The binder covers a patch of Killer protein, from Pseudomonadota, made up of one face of a helix and the loops and helical turn that follow it. The binder itself is a 94-residue minibinder, which meets this surface with its second and third helices. All structures and outcomes described here are computed predictions, and none has been measured.

Target sequence: MIKSFRHKGLKRFYATGSTAGIQPDHAGKLRMQLAALDTASSVEDMDIPGFRLDPLKGKDKGRWSIRVNGNWRMTFEFRDGNAYILDYEDYH

Starting binder sequence: MKKLIEIGQEYKDDPGDKEKKIKKVEKLADEFAKGGSSRDRIFAALLRAGIYVLAEDADNKKAIIDFFSHLKEIAKAWDKEYGEVLEEFVKLLQ

In silico complex, binder last:
Amino acid sequence: MIKSFRHKGLKRFYATGSTAGIQPDHAGKLRMQLAALDTASSVEDMDIPGFRLDPLKGKDKGRWSIRVNGNWRMTFEFRDGNAYILDYEDYH
Amino acid sequence: MKKLIEIGQEYKDDPGDKEKKIKKVEKLADEFAKGGSSRDRIFAALLRAGIYVLAEDADNKKAIIDFFSHLKEIAKAWDKEYGEVLEEFVKLLQ
Repeated sequence: MIKSFRHKGLKRFYATGSTAGIQPDHAGKLRMQLAALDTASSVEDMDIPGFRLDPLKGKDKGRWSIRVNGNWRMTFEFRDGNAYILDYEDYH
Repeated sequence: MKKLIEIGQEYKDDPGDKEKKIKKVEKLADEFAKGGSSRDRIFAALLRAGIYVLAEDADNKKAIIDFFSHLKEIAKAWDKEYGEVLEEFVKLLQ
């Protein structure tokens, strides 16, 4: 289950469906990714075609990344069937 | 999976009764969730996310088609039969 967010616009989108804090053309993909995260029992369940699940390194070791569109990523920690500290970032 | 084609045909034939189609997709998602595998549960969750798009963007045909086209690509990579059924479903949405 999804437990917490770093990104306020993504949290708002998850809670209310409002696209005010995200890029509106990402809404469909974000719905898929959030639904998968909410259901996943382990991070391996997020190894879904097209999501490009990758572990992050360095300062962000222990976090994971999936690709939303272009340079945009959703990042999170995953433990004990739960996703924490979800972020939504443009990786230039 | 043949039930998804039937839902697509009903959408094409009578696009006005979205509530009935949403309920049918919800029941189909429940059936997939009973499969017990991680893939079955995730696919069921993705189908349920499609209910939200059908309900919230009912008049936005492009948004509906885009969502289920993405689901089609996931299904094609996971299971050839799922991919073929989703491909037909997406055609029926257009």

Mutations are always in the binder. Each variant is built from and compared with the working design, the best one so far, which at first is the starting sequence.

What does A45Y do in helix 2, where the alanine rests against target A35 and T39? It is predicted to impair binding severely, and the alanine stays. The variant has no reliable bound arrangement, so there are no new contacts to read. A methyl group lying close to the target helix probably leaves no room for an aromatic ring.

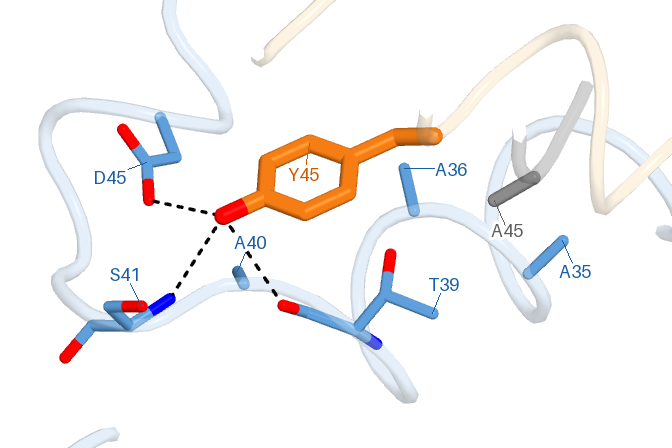
A45Y near target A35, A36 and T39, with the old side chain in gray, the new one in orange and target residues in blue. These views use one predicted model apiece and draw its polar contacts as dashes; the description keeps to bonds found in a majority of the models.

How do S38Y and W78I fare together, when S38 in helix 2 hydrogen-bonds to target D45 and W78 in helix 3 lies against target I48 and P49? The pair is predicted to impair binding greatly and is dropped. No dependable complex emerges. Tyrosine may crowd the space around the serine, or isoleucine may cover too little nonpolar surface, but the two effects cannot be separated.

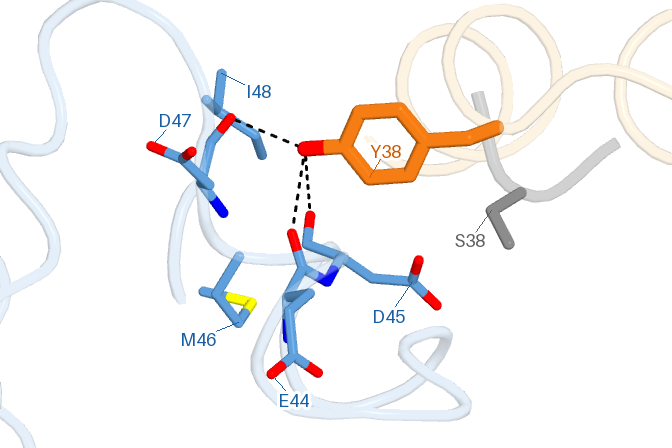
S38Y beside target E44, D45 and D47.

What follows from P15E, at a binder loop proline with no lasting target contact? This mutation is predicted to improve binding and enters the working design. The glutamate has no steady target partner either. Elsewhere, binder H70 gains contact with target K29, while the hydrogen bonds from binder S38 to target D45 and from binder R41 to target S41 disappear. These shifts do not readily explain the gain.

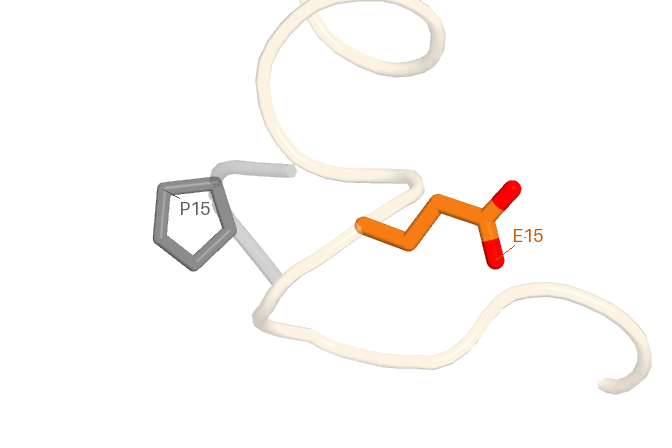
P15E, with the old binder laid onto the new pose and no target residue close enough to draw.

In helix 2, L46 sits against target M32 and A36, and A49 against target R31, so what happens with L46D and A49I? Binding is predicted to be strongly impaired, and neither is kept. The binder can no longer be placed with confidence. Burying a charged aspartate against nonpolar side chains is a likely cost, though the branched isoleucine could also interfere.

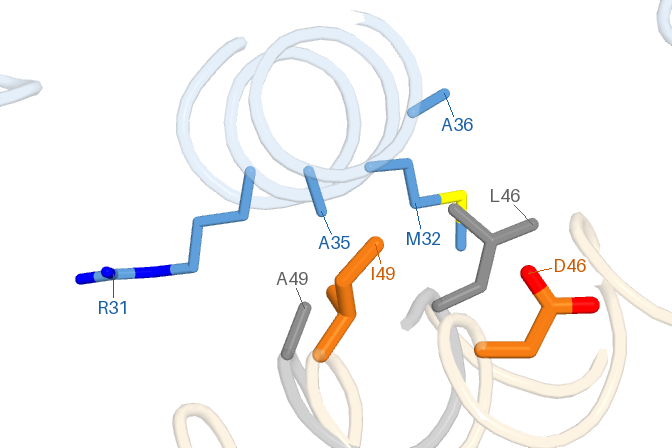
L46D and A49I laid onto the earlier design's pose, with target R31, M32, A35 and A36.

What about H70E, where the helix 3 histidine touches target K29 and M32? The prediction is improved binding, so E70 is carried forward. Glutamate keeps both contacts and adds a salt bridge to target K29. It seems to suit this mixed site because its methylene groups can lie along the methionine while its carboxylate reaches the lysine.

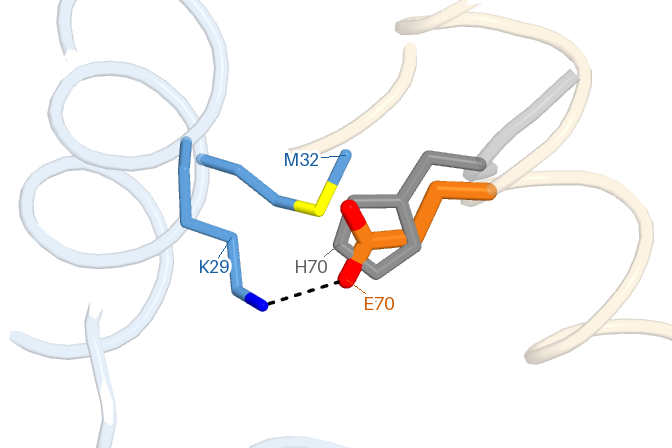
H70E with target K29 and M32.

What comes of pairing L46M, at the leucine facing target M32 and A36, with Y82K, at a helix 4 tyrosine without a steady target partner? Together they are predicted to improve binding, and both join the working design. M46 retains the leucine's partners, and K82 makes no lasting contact. Binder I42 now also reaches target A40, and binder L71 meets target M32. Flexible methionine may let the helices settle more closely, but the credit cannot be assigned to either mutation alone.

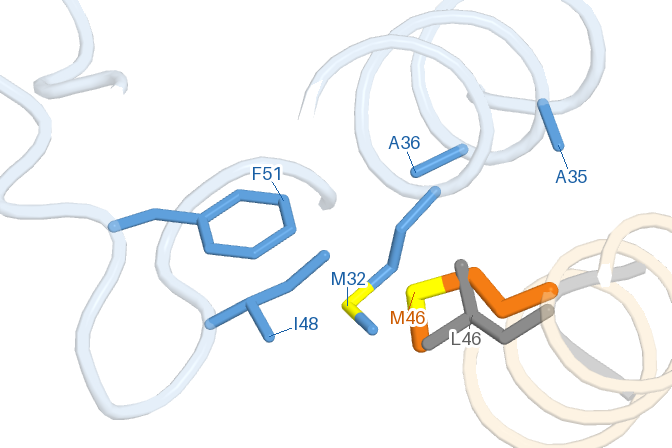
L46M among target M32, A36, I48 and F51.

Does R41Y matter, given that this helix 2 arginine now only grazes target T39 and S41? Predicted binding is about the same, and R41 remains. Tyrosine merely brushes target T39, which suggests that neither side chain contributes much at this edge of the interface.

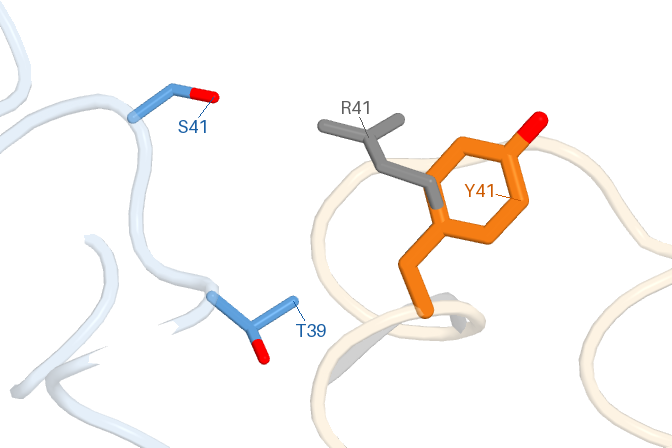
R41Y next to target T39 and S41.

Helix 2 residue I42 nestles against target A36, T39, A40 and D45, and A49 meets target R31, so how do I42V and A49G compare? They leave predicted binding essentially unchanged and are not adopted. Valine keeps only target A36 and T39, and glycine scarcely reaches target R31. Binder M46 gains contact with target I48, which may offset the reduced packing.

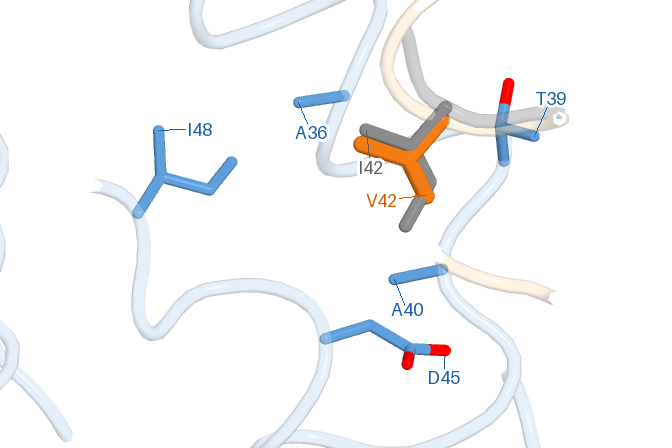
I42V with target A36, T39, A40 and D45.

What is the effect of M46L with E70D, when M46 contacts target M32 and A36, and E70 lies against target M32 and forms a salt bridge with target K29? This variant is predicted to impair binding, so M46 and E70 stay. Leucine keeps the same partners, but aspartate loses the lysine and hardly reaches the methionine. Binder A49, L71 and I74 also lose touch with target R31, M32 and P49, respectively. Aspartate, one methylene shorter than glutamate, probably has the charge without the reach, although the return to leucine may share the blame.

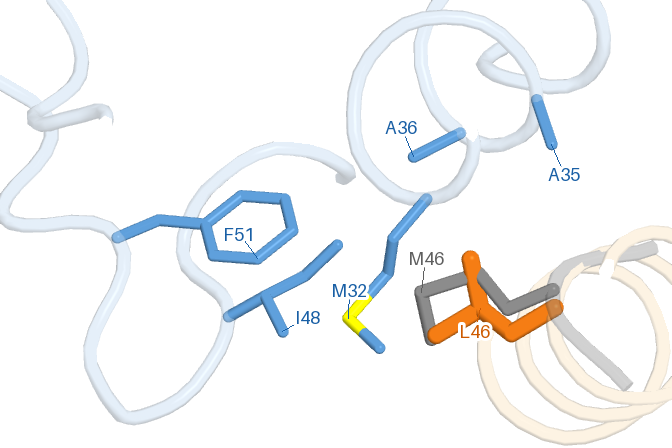
M46L among target M32, A36, I48 and F51.

How does helix 3 respond to F67Y and L71F, where F67 covers target G28 and M32, and L71 touches that same methionine? Impaired binding is predicted, and the pair is set aside. Both new rings keep the old partners, yet binder I74 comes away from target I48 and P49. Extra bulk from either mutation may prop the helix off the surface farther along.

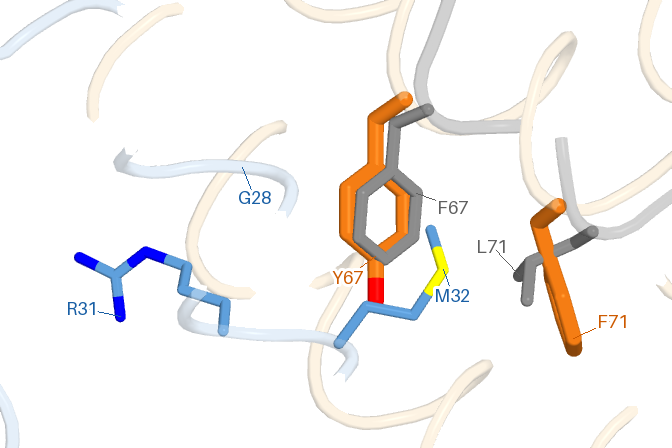
F67Y and L71F with target G28, R31 and M32.

What does W78F do at the tryptophan lying over target I48 and P49? It makes little difference to predicted binding, and the working design keeps W78. Phenylalanine contacts only target P49, which binder I74 and A77 no longer touch. A smaller aromatic ring appears sufficient here despite those losses.

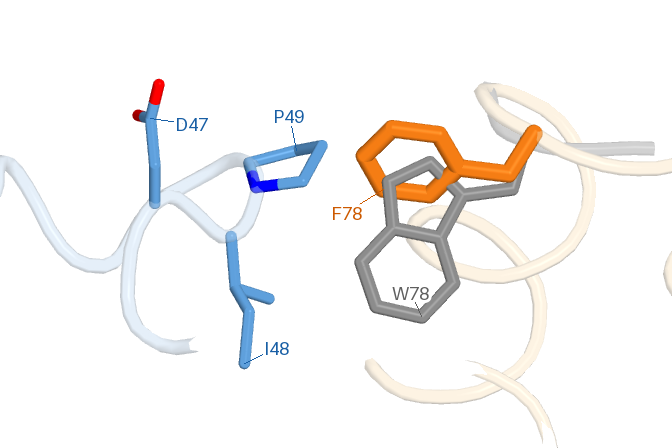
W78F beside target D47, I48 and P49.

And A49E, at the helix 2 alanine that meets target R31? Binding is predicted to stay level, so the mutation is not taken up. Glutamate lies against target R31 and A35 and forms a salt bridge with the arginine, but binder A45 loses contact with target A35 and T39. The new charge pair may be paid for in packing one helical turn away.

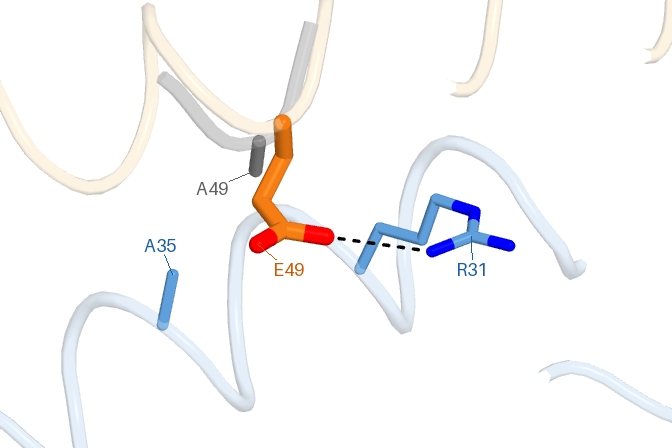
A49E with target R31 and A35.

What happens when K18E reverses the charge of a helix 1 residue that has no lasting target contact? No real change in binding is predicted, and K18 is retained. Glutamate also stays clear of the target, presumably too far away for its charge to matter.

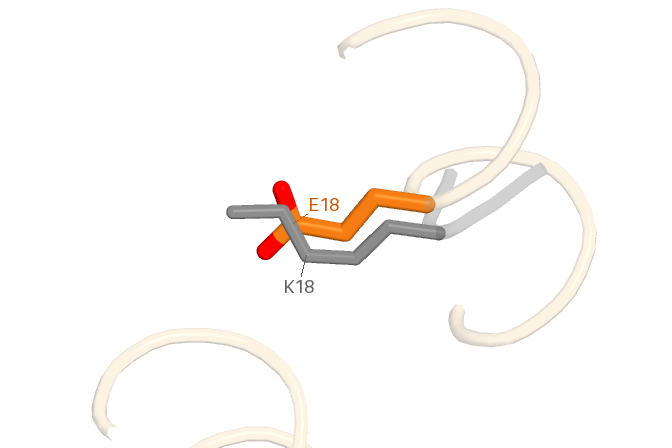
K18E, with no target residue close enough to draw.

How does I42L fit where the isoleucine contacts target A36, T39, A40 and D45? The two isomers come out about even in predicted binding, and I42 stays. Leucine reaches the same residues, while binder M46 picks up target I48. Where this side chain branches seems to matter little.

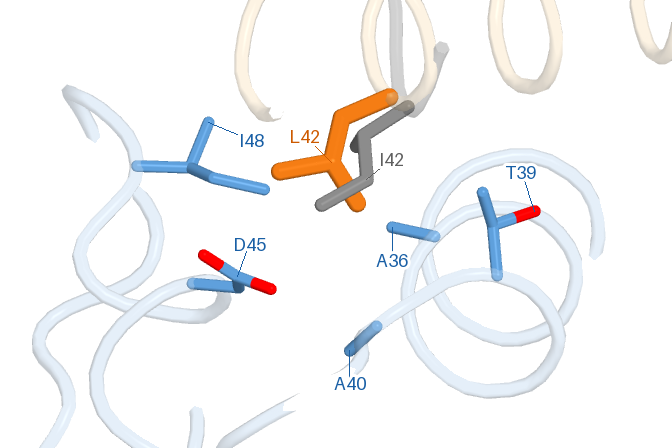
I42L with target A36, T39, A40 and D45.

What results from I74V, at the helix 3 isoleucine resting on target I48 and P49? Predicted binding holds steady, leaving the working design as it is. Valine preserves both contacts, and binder M46 again reaches target I48. The shorter side chain apparently still covers enough of this nonpolar loop.

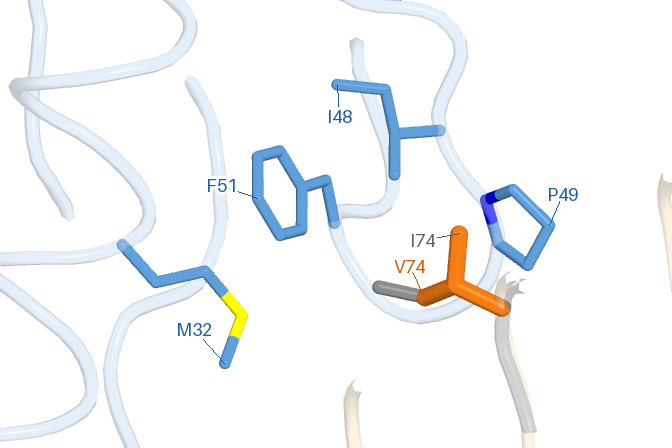
I74V near target I48, P49 and F51.

Does W78Y change anything where the tryptophan spans target I48 and P49? It is predicted neither to improve nor to impair binding appreciably, and is not carried forward. Tyrosine touches only target P49, while binder M46 gains target I48. As with phenylalanine, an aromatic face against the proline may be all that is needed.

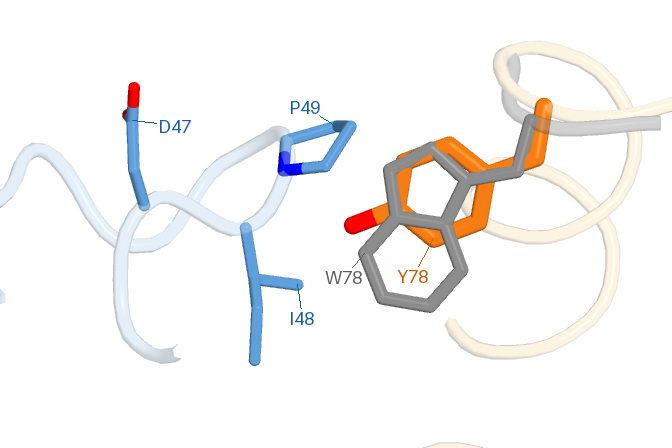
W78Y beside target D47, I48 and P49.

What of I51L, at a helix 2 isoleucine with no steady partner on the target? The variant roughly matches the working design in predicted binding, so I51 remains. Leucine does not engage the target either, and such a conservative swap probably leaves the helix undisturbed.

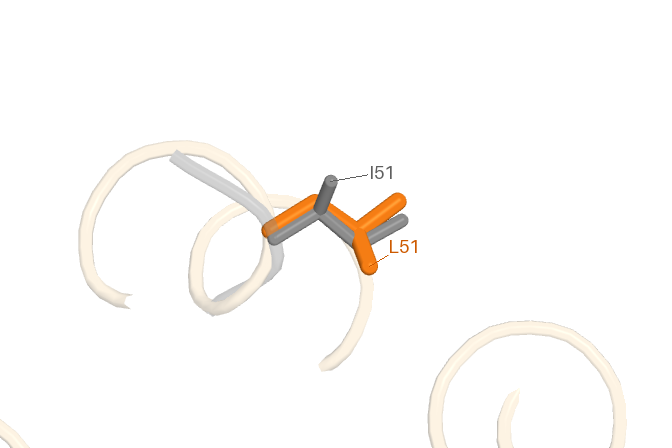
I51L, with no target residue near enough to show.

How do S38Q and Y52D behave at opposite ends of helix 2, where S38 now just skims target S41 and D45, and Y52 leans on target R31? Predicted binding is much the same, and neither is kept. Glutamine hydrogen-bonds to the target at S41, D45 and the backbone of T39, and also rests against that aspartate. Binder D52 stays against target R31 and forms a salt bridge with it, and binder M46 reaches target I48. Exposed polar groups already interact well with water, so these bonds may bring little net gain, or the two mutations may cancel.

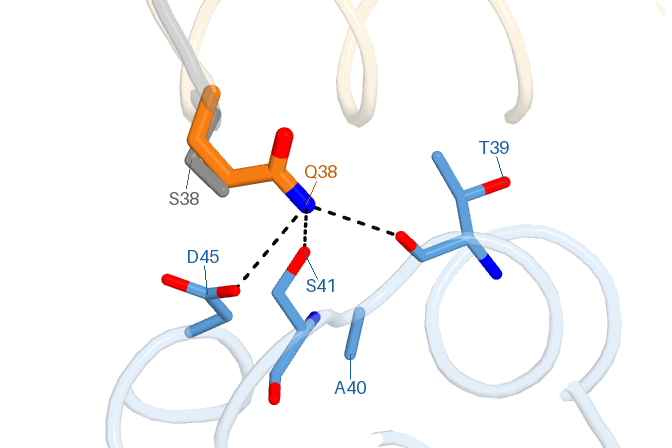
S38Q with target T39, S41 and D45.

What does I42M do in place of the isoleucine set against target A36, T39, A40 and D45? Binding is predicted to be about equal, and the isoleucine is retained. Methionine keeps all of these partners, and binder M46 adds target I48. Taken with valine and leucine, this suggests a site that accepts nonpolar side chains of several shapes.

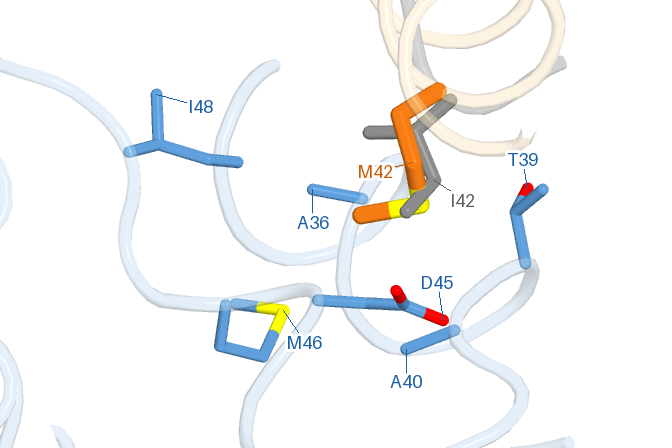
I42M with target A36, T39, A40 and D45.

The best design overall carries P15E, L46M, H70E and Y82K. Together these mutations are predicted to improve binding greatly over the start, and the interface is modelled with confidence.

Final binder sequence: MKKLIEIGQEYKDDEGDKEKKIKKVEKLADEFAKGGSSRDRIFAAMLRAGIYVLAEDADNKKAIIDFFSELKEIAKAWDKEKGEVLEEFVKLLQ

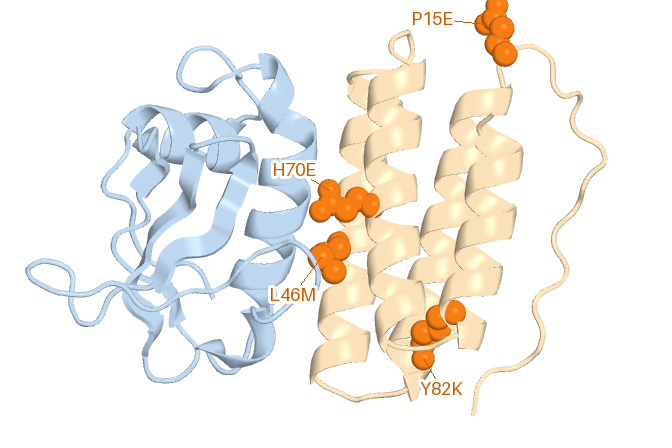
The whole final complex, with the target in pale blue, the binder in pale orange and the side chains that differ from the start as orange spheres.

Against this target, the predictions favor a nonpolar core around target M32, supplied by binder M46, F67 and L71. Methionine at 46 belongs to the best design, although its gain comes together with Y82K. Beside that core, they favor a small residue at binder position 45 against target A35 and T39, and a medium nonpolar one at 42. The target's I48 and P49 loop is covered by binder A77, an aliphatic side chain at 74 and an aromatic one at 78, where tryptophan, phenylalanine and tyrosine serve about equally.

At the rim, the clearest preference is for glutamate at binder position 70, long enough to pair with target K29. Target R31 is met by binder A49 and Y52 and by a salt bridge from E56, and variants that offer it another acid show no predicted gain. Away from the interface, glutamate at binder position 15 is favored for reasons the contacts do not reveal. The predictions argue against a bulky ring at binder position 45. With less certainty, because these mutations come in pairs, they also argue against a charge at 46 with isoleucine at 49, tyrosine at 38 with isoleucine at 78, a shorter acid at 70, and added bulk at 67 and 71.